Side-chain swaps in a minibinder against a glutamyl-tRNA reductase dimerisation domain

The surface this binder covered was a loop and the helix following it, with a nonpolar middle and charged residues around the rim. It belonged to a bacterial tetrapyrrole biosynthesis glutamyl-tRNA reductase dimerisation domain-containing protein. All structures and binding outcomes here were predicted by computation, and none was measured.

Target sequence: MGREQLERELERLANQLETMPASRIDEDVIDRVHETAEQIVALTHGTDRPDTTVLPRVEASALAAQLTVVVRDYRETTTSATDDAAVAQFLTDLRRSLP

Starting binder, 94 residues: SEEVKRELEGLKNLERFLEKLEKALEEKDVDQVDWFFRIYREMAKKGGEKMREMPYKKLDPDAMSAEEFIKEVKELYEKYKKLLEEELKEVKAQ

The predicted pose of the binder on its target:
Amino acid sequence: MGREQLERELERLANQLETMPASRIDEDVIDRVHETAEQIVALTHGTDRPDTTVLPRVEASALAAQLTVVVRDYRETTTSATDDAAVAQFLTDLRRSLP
Amino acid sequence: SEEVKRELEGLKNLERFLEKLEKALEEKDVDQVDWFFRIYREMAKKGGEKMREMPYKKLDPDAMSAEEFIKEVKELYEKYKKLLEEELKEVKAQ
């Protein structure tokens, strides 16, 4: 099911981010992770995304934690199989884009 | 020496957290304060620092007024700022 794939992709991506040397996490990587996290927040709230869900930009050491938090919020709010597949794909695409 | 390096890295993380938290508190931005607490809590689960177990189970912005939440977070901020100051003294005294 898409939810199990989502969990596996999150775990793989978080481990990769946590083991990358901080020197390899440049502003482009931070931007990509932030954009991906914002896409997940957007799916969580749909078209009624309130301004109060604006995601703070975080430093390299917090990227995996930020992704984990936004995915957890998504999981607790949404049960759509279509959205699960989209989130899993967002995470896979991000993981494959990392240096 | 590796223990000191790890302790200093943990103190740097706490310092970064406190700086971001202080800015959000000055702006009275309840949702940003909540974001930083949740992200930092997640980071702390993976480290070995004892003070990462934040006693903020009761801090639920949906369960209290914005004024109550800001007050409670300010109390935690002062606790962790004091802890940071004490830990820095001990490391420098070594």

The binder made most of its contacts through helix 2, with helix 1 alongside. Each variant was compared with the baseline, meaning the best design up to that point. Residues belong to the binder unless marked as the target's.

Q32V and F36Y came first, both in helix 2. Gln32 had hydrogen-bonded to the backbone of target Val54, and both old residues lay against target Pro56. All told, the variant was predicted to bind more strongly, and it became the baseline. Tyr36 kept the proline contact while Val32 had no lasting partner, so the contacts did not explain the gain.

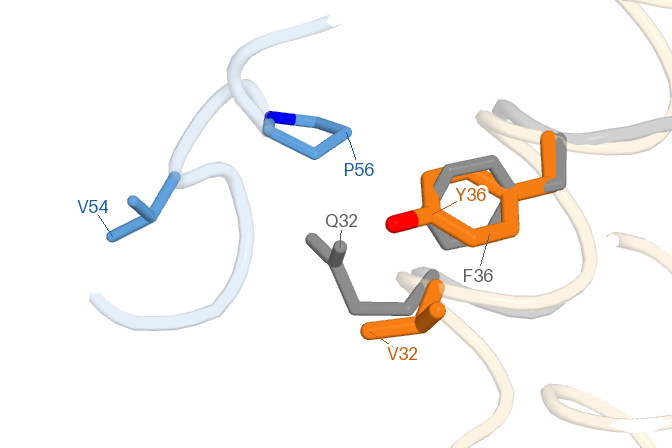
Q32V and F36Y near target Val54 and Pro56, with old side chains gray, new ones orange and target residues blue. Dashes in these pictures mark polar contacts in a single prediction; some don't hold up in repeat predictions, and the text doesn't count them.

R16K changed a helix 1 arginine that grazed target Glu59, and D31K a helix 2 aspartate hydrogen-bonded to target Thr52. The pair rendered the binder more potent in the prediction and was carried forward. Lys31 only brushed Thr52, but Lys16 and Lys20 formed salt bridges with target Glu59, and Trp35 reached target Thr53. Better charge pairing may have helped, though neither swap was tested alone.

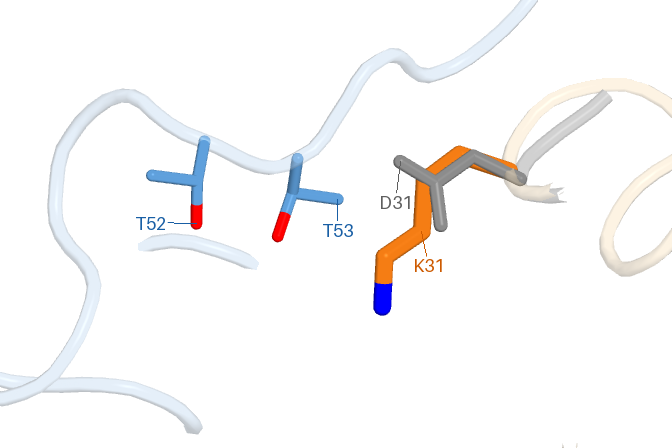
D31K beside target Thr52 and Thr53.

R38M and M43F were both in helix 2. Arg38 had rested on target Val69 and paired with target Asp73, while Met43 covered target Ser61 and Ala62. Under these swaps, predicted affinity went down sharply. Both new residues kept the packing, but the Asp73 salt bridge vanished, as did the one from Lys16. Losing those charge pairs was a plausible cost, as was a rigid ring at 43.

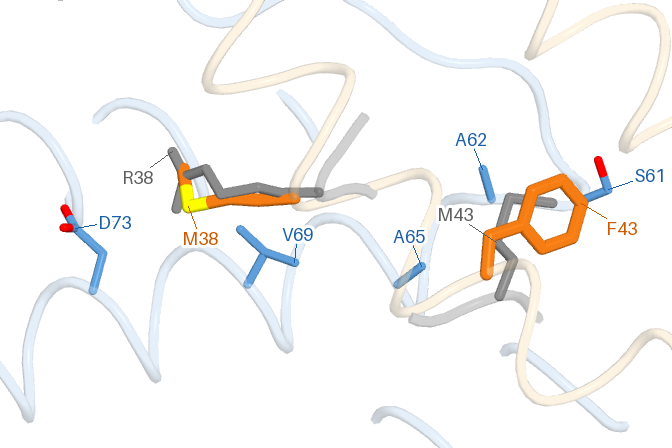
R38M and M43F with target Ser61, Ala62, Val69 and Asp73.

K20M and E42L replaced Lys20, paired with target Glu59, and Glu42, which lay across target Ala65, Thr68 and Val69 and paired with target Arg72. For this variant, computed affinity fell far below the baseline. Leu42 kept the packing and Met20 skimmed target Arg57 and Val58, but the bridges to Glu59 and Arg72 were gone. Nonpolar contact apparently could not replace them.

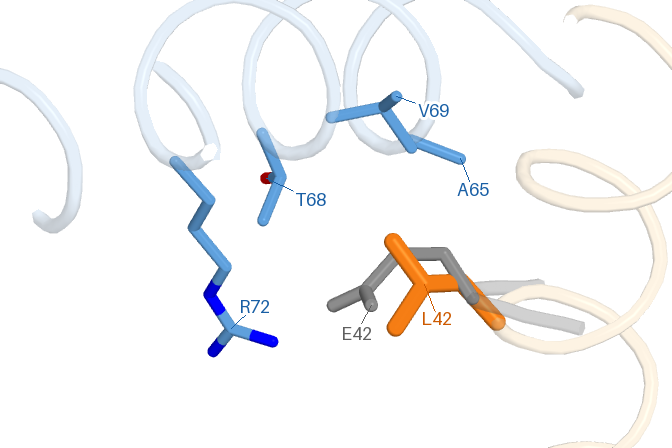
E42L with target Ala65, Thr68, Val69 and Arg72.

W35A came with Y36F. Trp35 had touched target Val41, Thr53, Leu55, Pro56, Val69 and Val70 and hydrogen-bonded to the target's Val54 backbone, while Tyr36 sat on Pro56. Carrying both, the binder was expected to attach less firmly. Ala35 and Phe36 each reached only target Pro56, and the Lys16 bridge was lost. Alanine probably left the broad hydrophobic patch poorly covered.

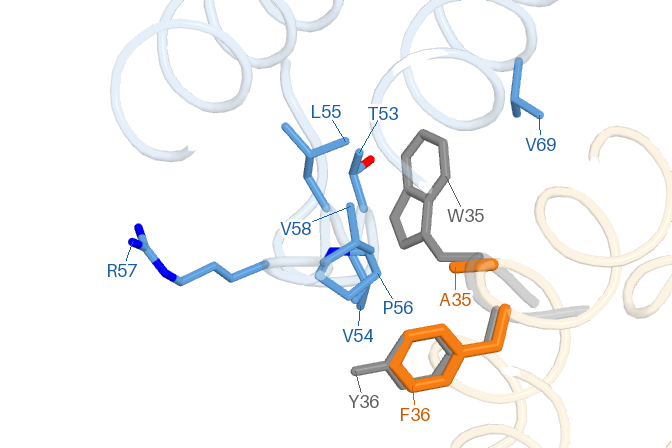
W35A and Y36F with target Val54, Leu55, Pro56 and Val69.

M43Y altered only the methionine over target Ser61 and Ala62. Under this swap, modelled affinity moved downward. Tyr43 kept just Ser61, and although Tyr40 gained a hydrogen bond to target Glu59, Asn13 and Phe17 lost their target contacts. The larger ring may have nudged helix 1 away.

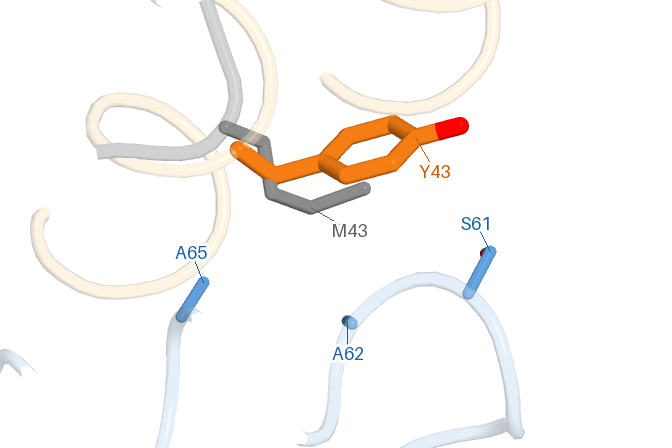
M43Y near target Ser61, Ala62 and Ala65.

I39L and M43D changed Ile39, which leaned on target Ala65 and Gln66, and Met43, on target Ser61 and Ala62. Overall, the variant was predicted to bind far more weakly, and no reliable bound arrangement emerged. Burying a carboxylate at 43 would probably be costly, though leucine's different branching could also have mattered.

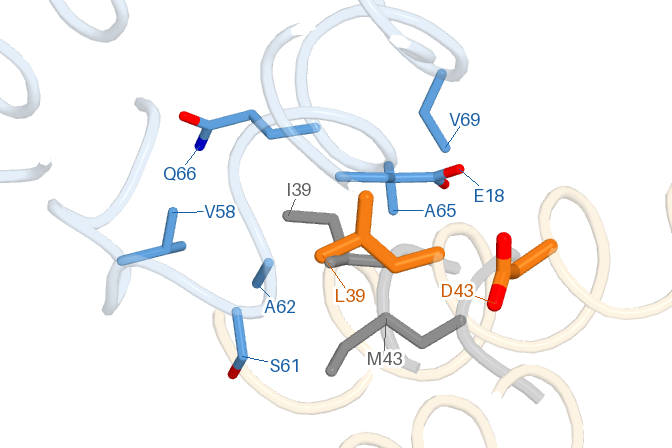
I39L and M43D with target Ser61, Ala62, Ala65 and Gln66.

F17M replaced a helix 1 ring that touched target Val58 and Ala62. The swap made the binder more potent in the model, giving a new baseline. Met17 only grazed Ala62 and the Lys16 salt bridge disappeared, so the contacts offered no clear reason.

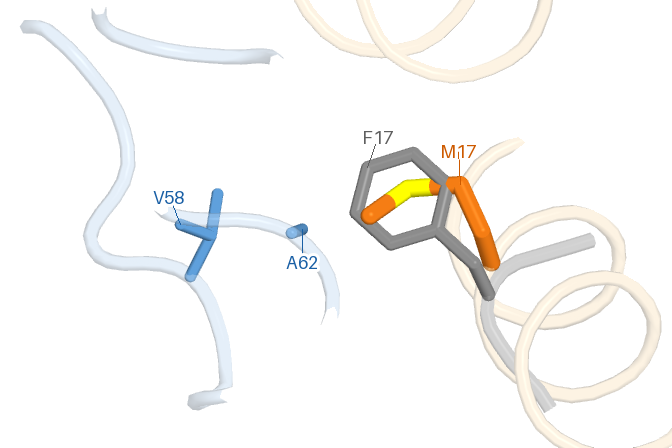
F17M beside target Val58 and Ala62.

W35A was next combined with K46F. Trp35 had covered target Val41, Leu55, Pro56, Val69 and Val70, and Lys46, further along helix 2, formed a salt bridge with target Glu18. With both swaps, expected affinity went down steeply. The binder could not be placed with confidence, perhaps because it had lost holds at both ends of the contact strip.

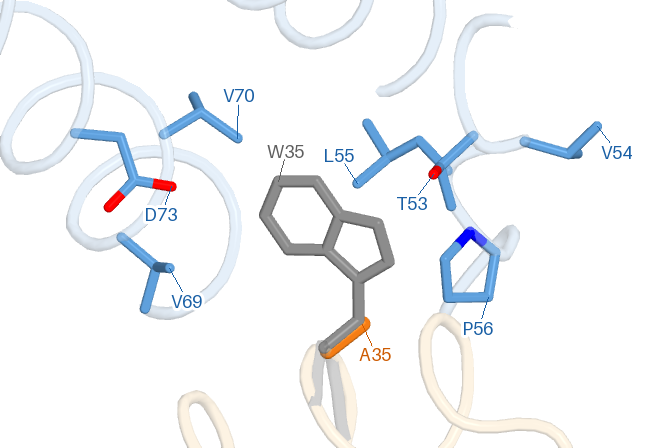
W35A overlaid on the earlier pose, with target Leu55, Pro56, Val69 and Val70.

W35E changed that tryptophan alone, on the same patch of target valines, leucine and proline. Predicted affinity fell far short of the baseline, again without a dependable pose. A short, charged side chain was presumably a poor substitute for a broad indole on so greasy a surface.

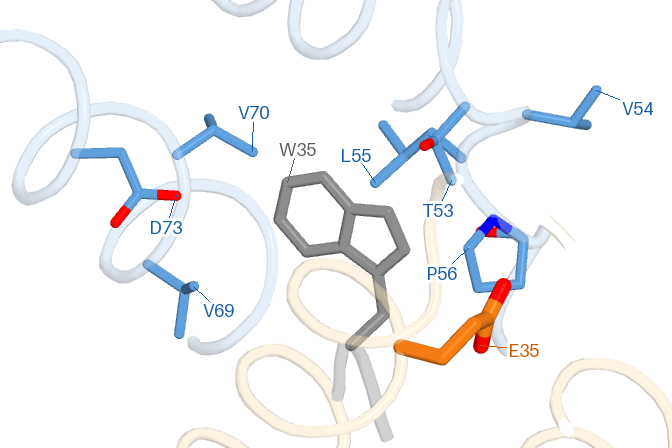
W35E overlaid on the earlier pose, with target Leu55, Pro56, Val69 and Val70.

E42D shortened the glutamate that crossed target Ala65, Thr68 and Val69 to meet target Arg72. Carrying it, the binder was predicted to attach less firmly. Asp42 kept the salt bridge but lost the packing, which suggested that glutamate's extra methylene mattered along with its charge.

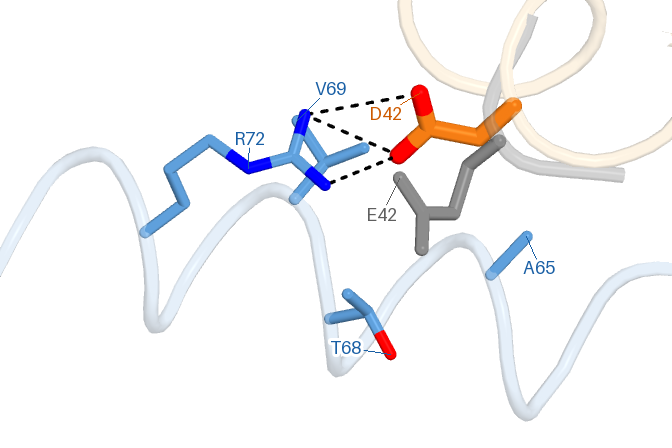
E42D with target Ala65, Thr68, Val69 and Arg72.

K16N replaced a lysine that by now only brushed target Glu59. Under this swap, computed affinity moved a long way downward. Asn16 hydrogen-bonded to Glu59, while Lys20 lost its contact there. Removing positive charge near the glutamate may have hurt, although these small changes hardly explained the size of the drop.

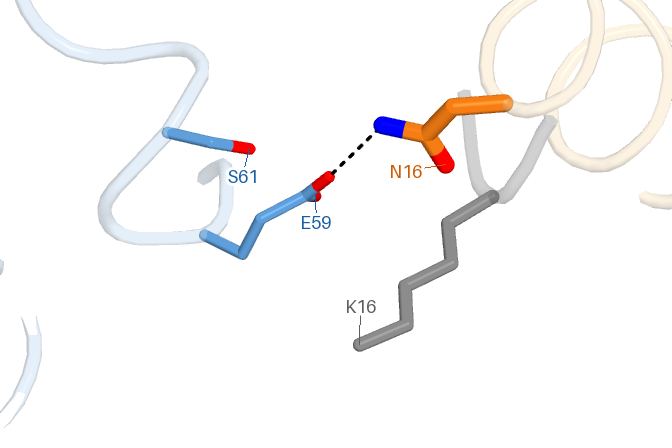
K16N near target Glu59 and Ser61.

M17Y and M43V changed Met17, lightly touching target Ala62, and Met43, on target Ser61 and Ala62. Taken together, they gave much weaker predicted binding. Tyr17 lay on Ala62 and hydrogen-bonded to the target's Glu59 backbone, and the Lys16 bridge returned, but Val43 missed Ser61. Valine's short reach or tyrosine's bulk may have outweighed the added contacts.

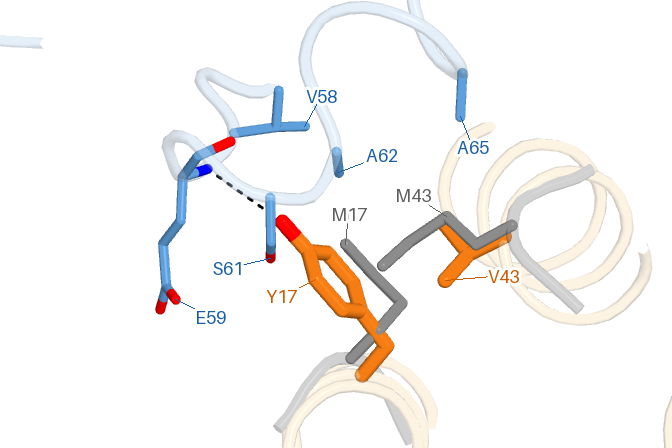
M17Y and M43V with target Glu59, Ser61 and Ala62.

Y36M removed the ring resting on target Pro56. It left the binder less potent than the baseline in the prediction. Met36 still touched the proline, so the difference may have lain in how well a flat aromatic face fits against a proline ring.

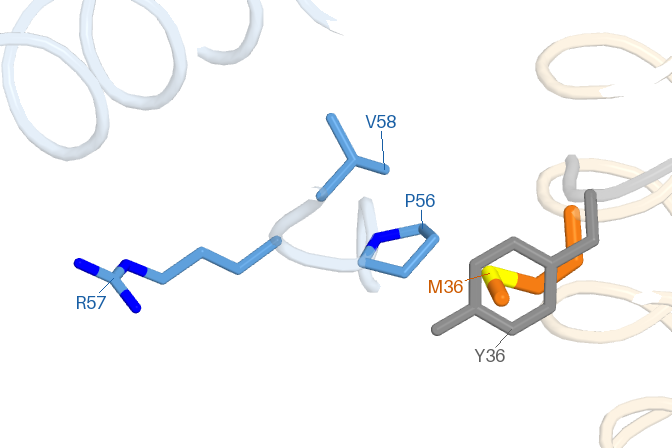
Y36M beside target Pro56, Arg57 and Val58.

R38L and I39H replaced Arg38, which met target Val69 and Asp73, and Ile39, against target Gln66. Under this pair, modelled affinity went down heavily, and the binder sat differently. Leu38 had no stable contact, while His39 lay on target Pro56 and Val58. The lost salt bridge, the more polar residue at 39, or both may have unsettled helix 2.

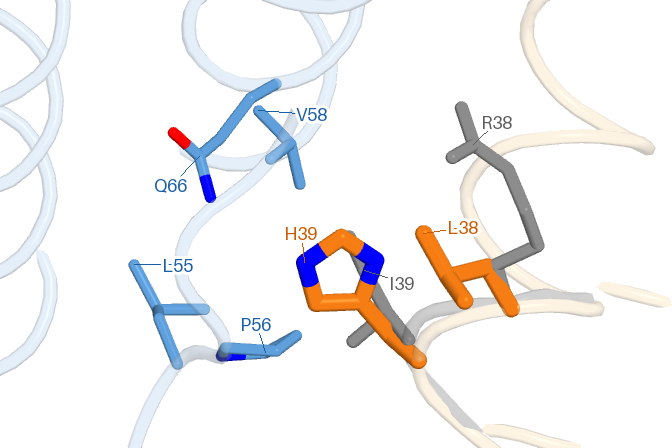
R38L and I39H with target Leu55, Pro56, Val58 and Gln66, the old binder overlaid on the new pose.

R38K and E42D kept the charges of Arg38 and Glu42, the partners of target Asp73 and Arg72. For this variant, expected affinity fell sharply. Lys38 touched target Val69 without bridging to Asp73, and Asp42 kept its bridge but lost Val69. Since E42D alone had cost less, lysine probably added to the damage by lacking arginine's reach and forked tip.

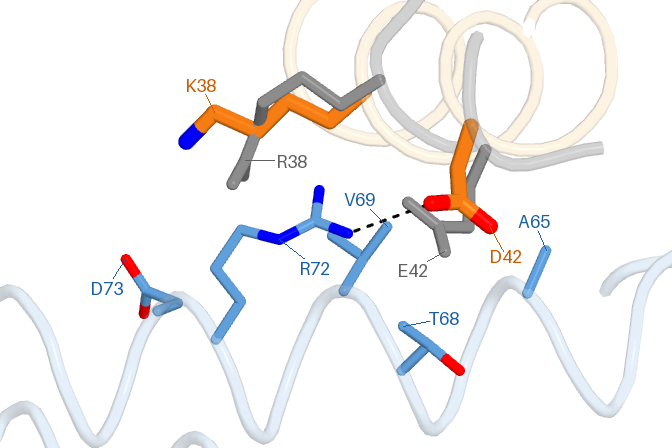
R38K and E42D with target Val69, Arg72 and Asp73.

K20H and M43G changed Lys20, against target Glu59, and Met43, over target Ser61 and Ala62. Carrying both, the binder was predicted to attach far less firmly. His20 scarcely reached Glu59, and Gly43 only skimmed target Ala65. Both swaps gave up packing, and glycine may also have loosened the helix.

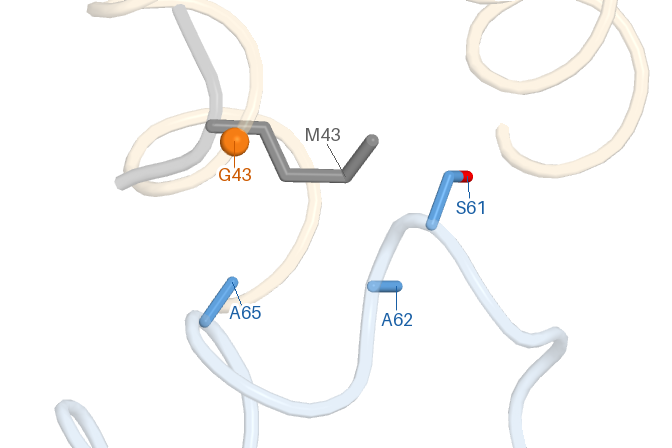
M43G near target Ser61, Ala62 and Ala65.

The best design overall was the F17M variant, which also carried R16K, D31K, Q32V and F36Y. It was predicted to bind far better than the start, with a confidently modelled interface.

Final sequence: SEEVKRELEGLKNLEKMLEKLEKALEEKDVKVVDWYFRIYREMAKKGGEKMREMPYKKLDPDAMSAEEFIKEVKELYEKYKKLLEEELKEVKAQ

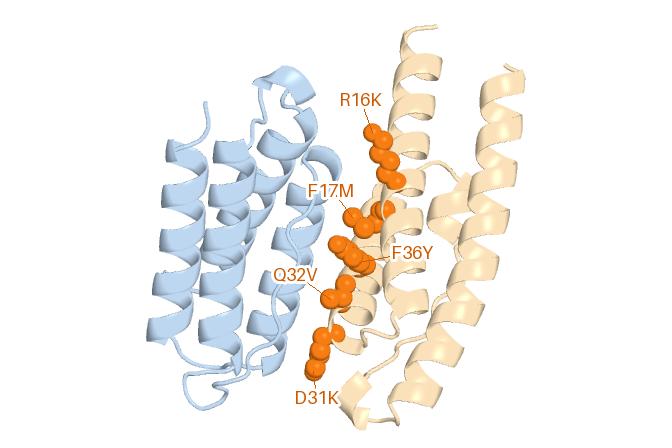
The final complex, with the target pale blue, the binder pale orange and side chains that differ from the start as orange spheres.

For this target, the predictions favored a helix 2 with tryptophan at 35 on the hydrophobic patch, an aromatic ring at 36 against target Pro56, and flexible methionine at 43 over target Ser61 and Ala62. Around these, they favored long charged side chains that both packed and paired: Arg38 with target Asp73 and Glu42 with target Arg72. Ile39 on target Gln66 and Lys46 with target Glu18 belonged to the same interface, though neither was varied alone. On helix 1, the preferred design had lysines at 16 and 20 near target Glu59 and methionine at 17. The predictions went against variants that shrank or charged position 35, shortened or neutralized the charged contacts at 16, 20, 38 and 42, or put a ring or a short side chain at 43.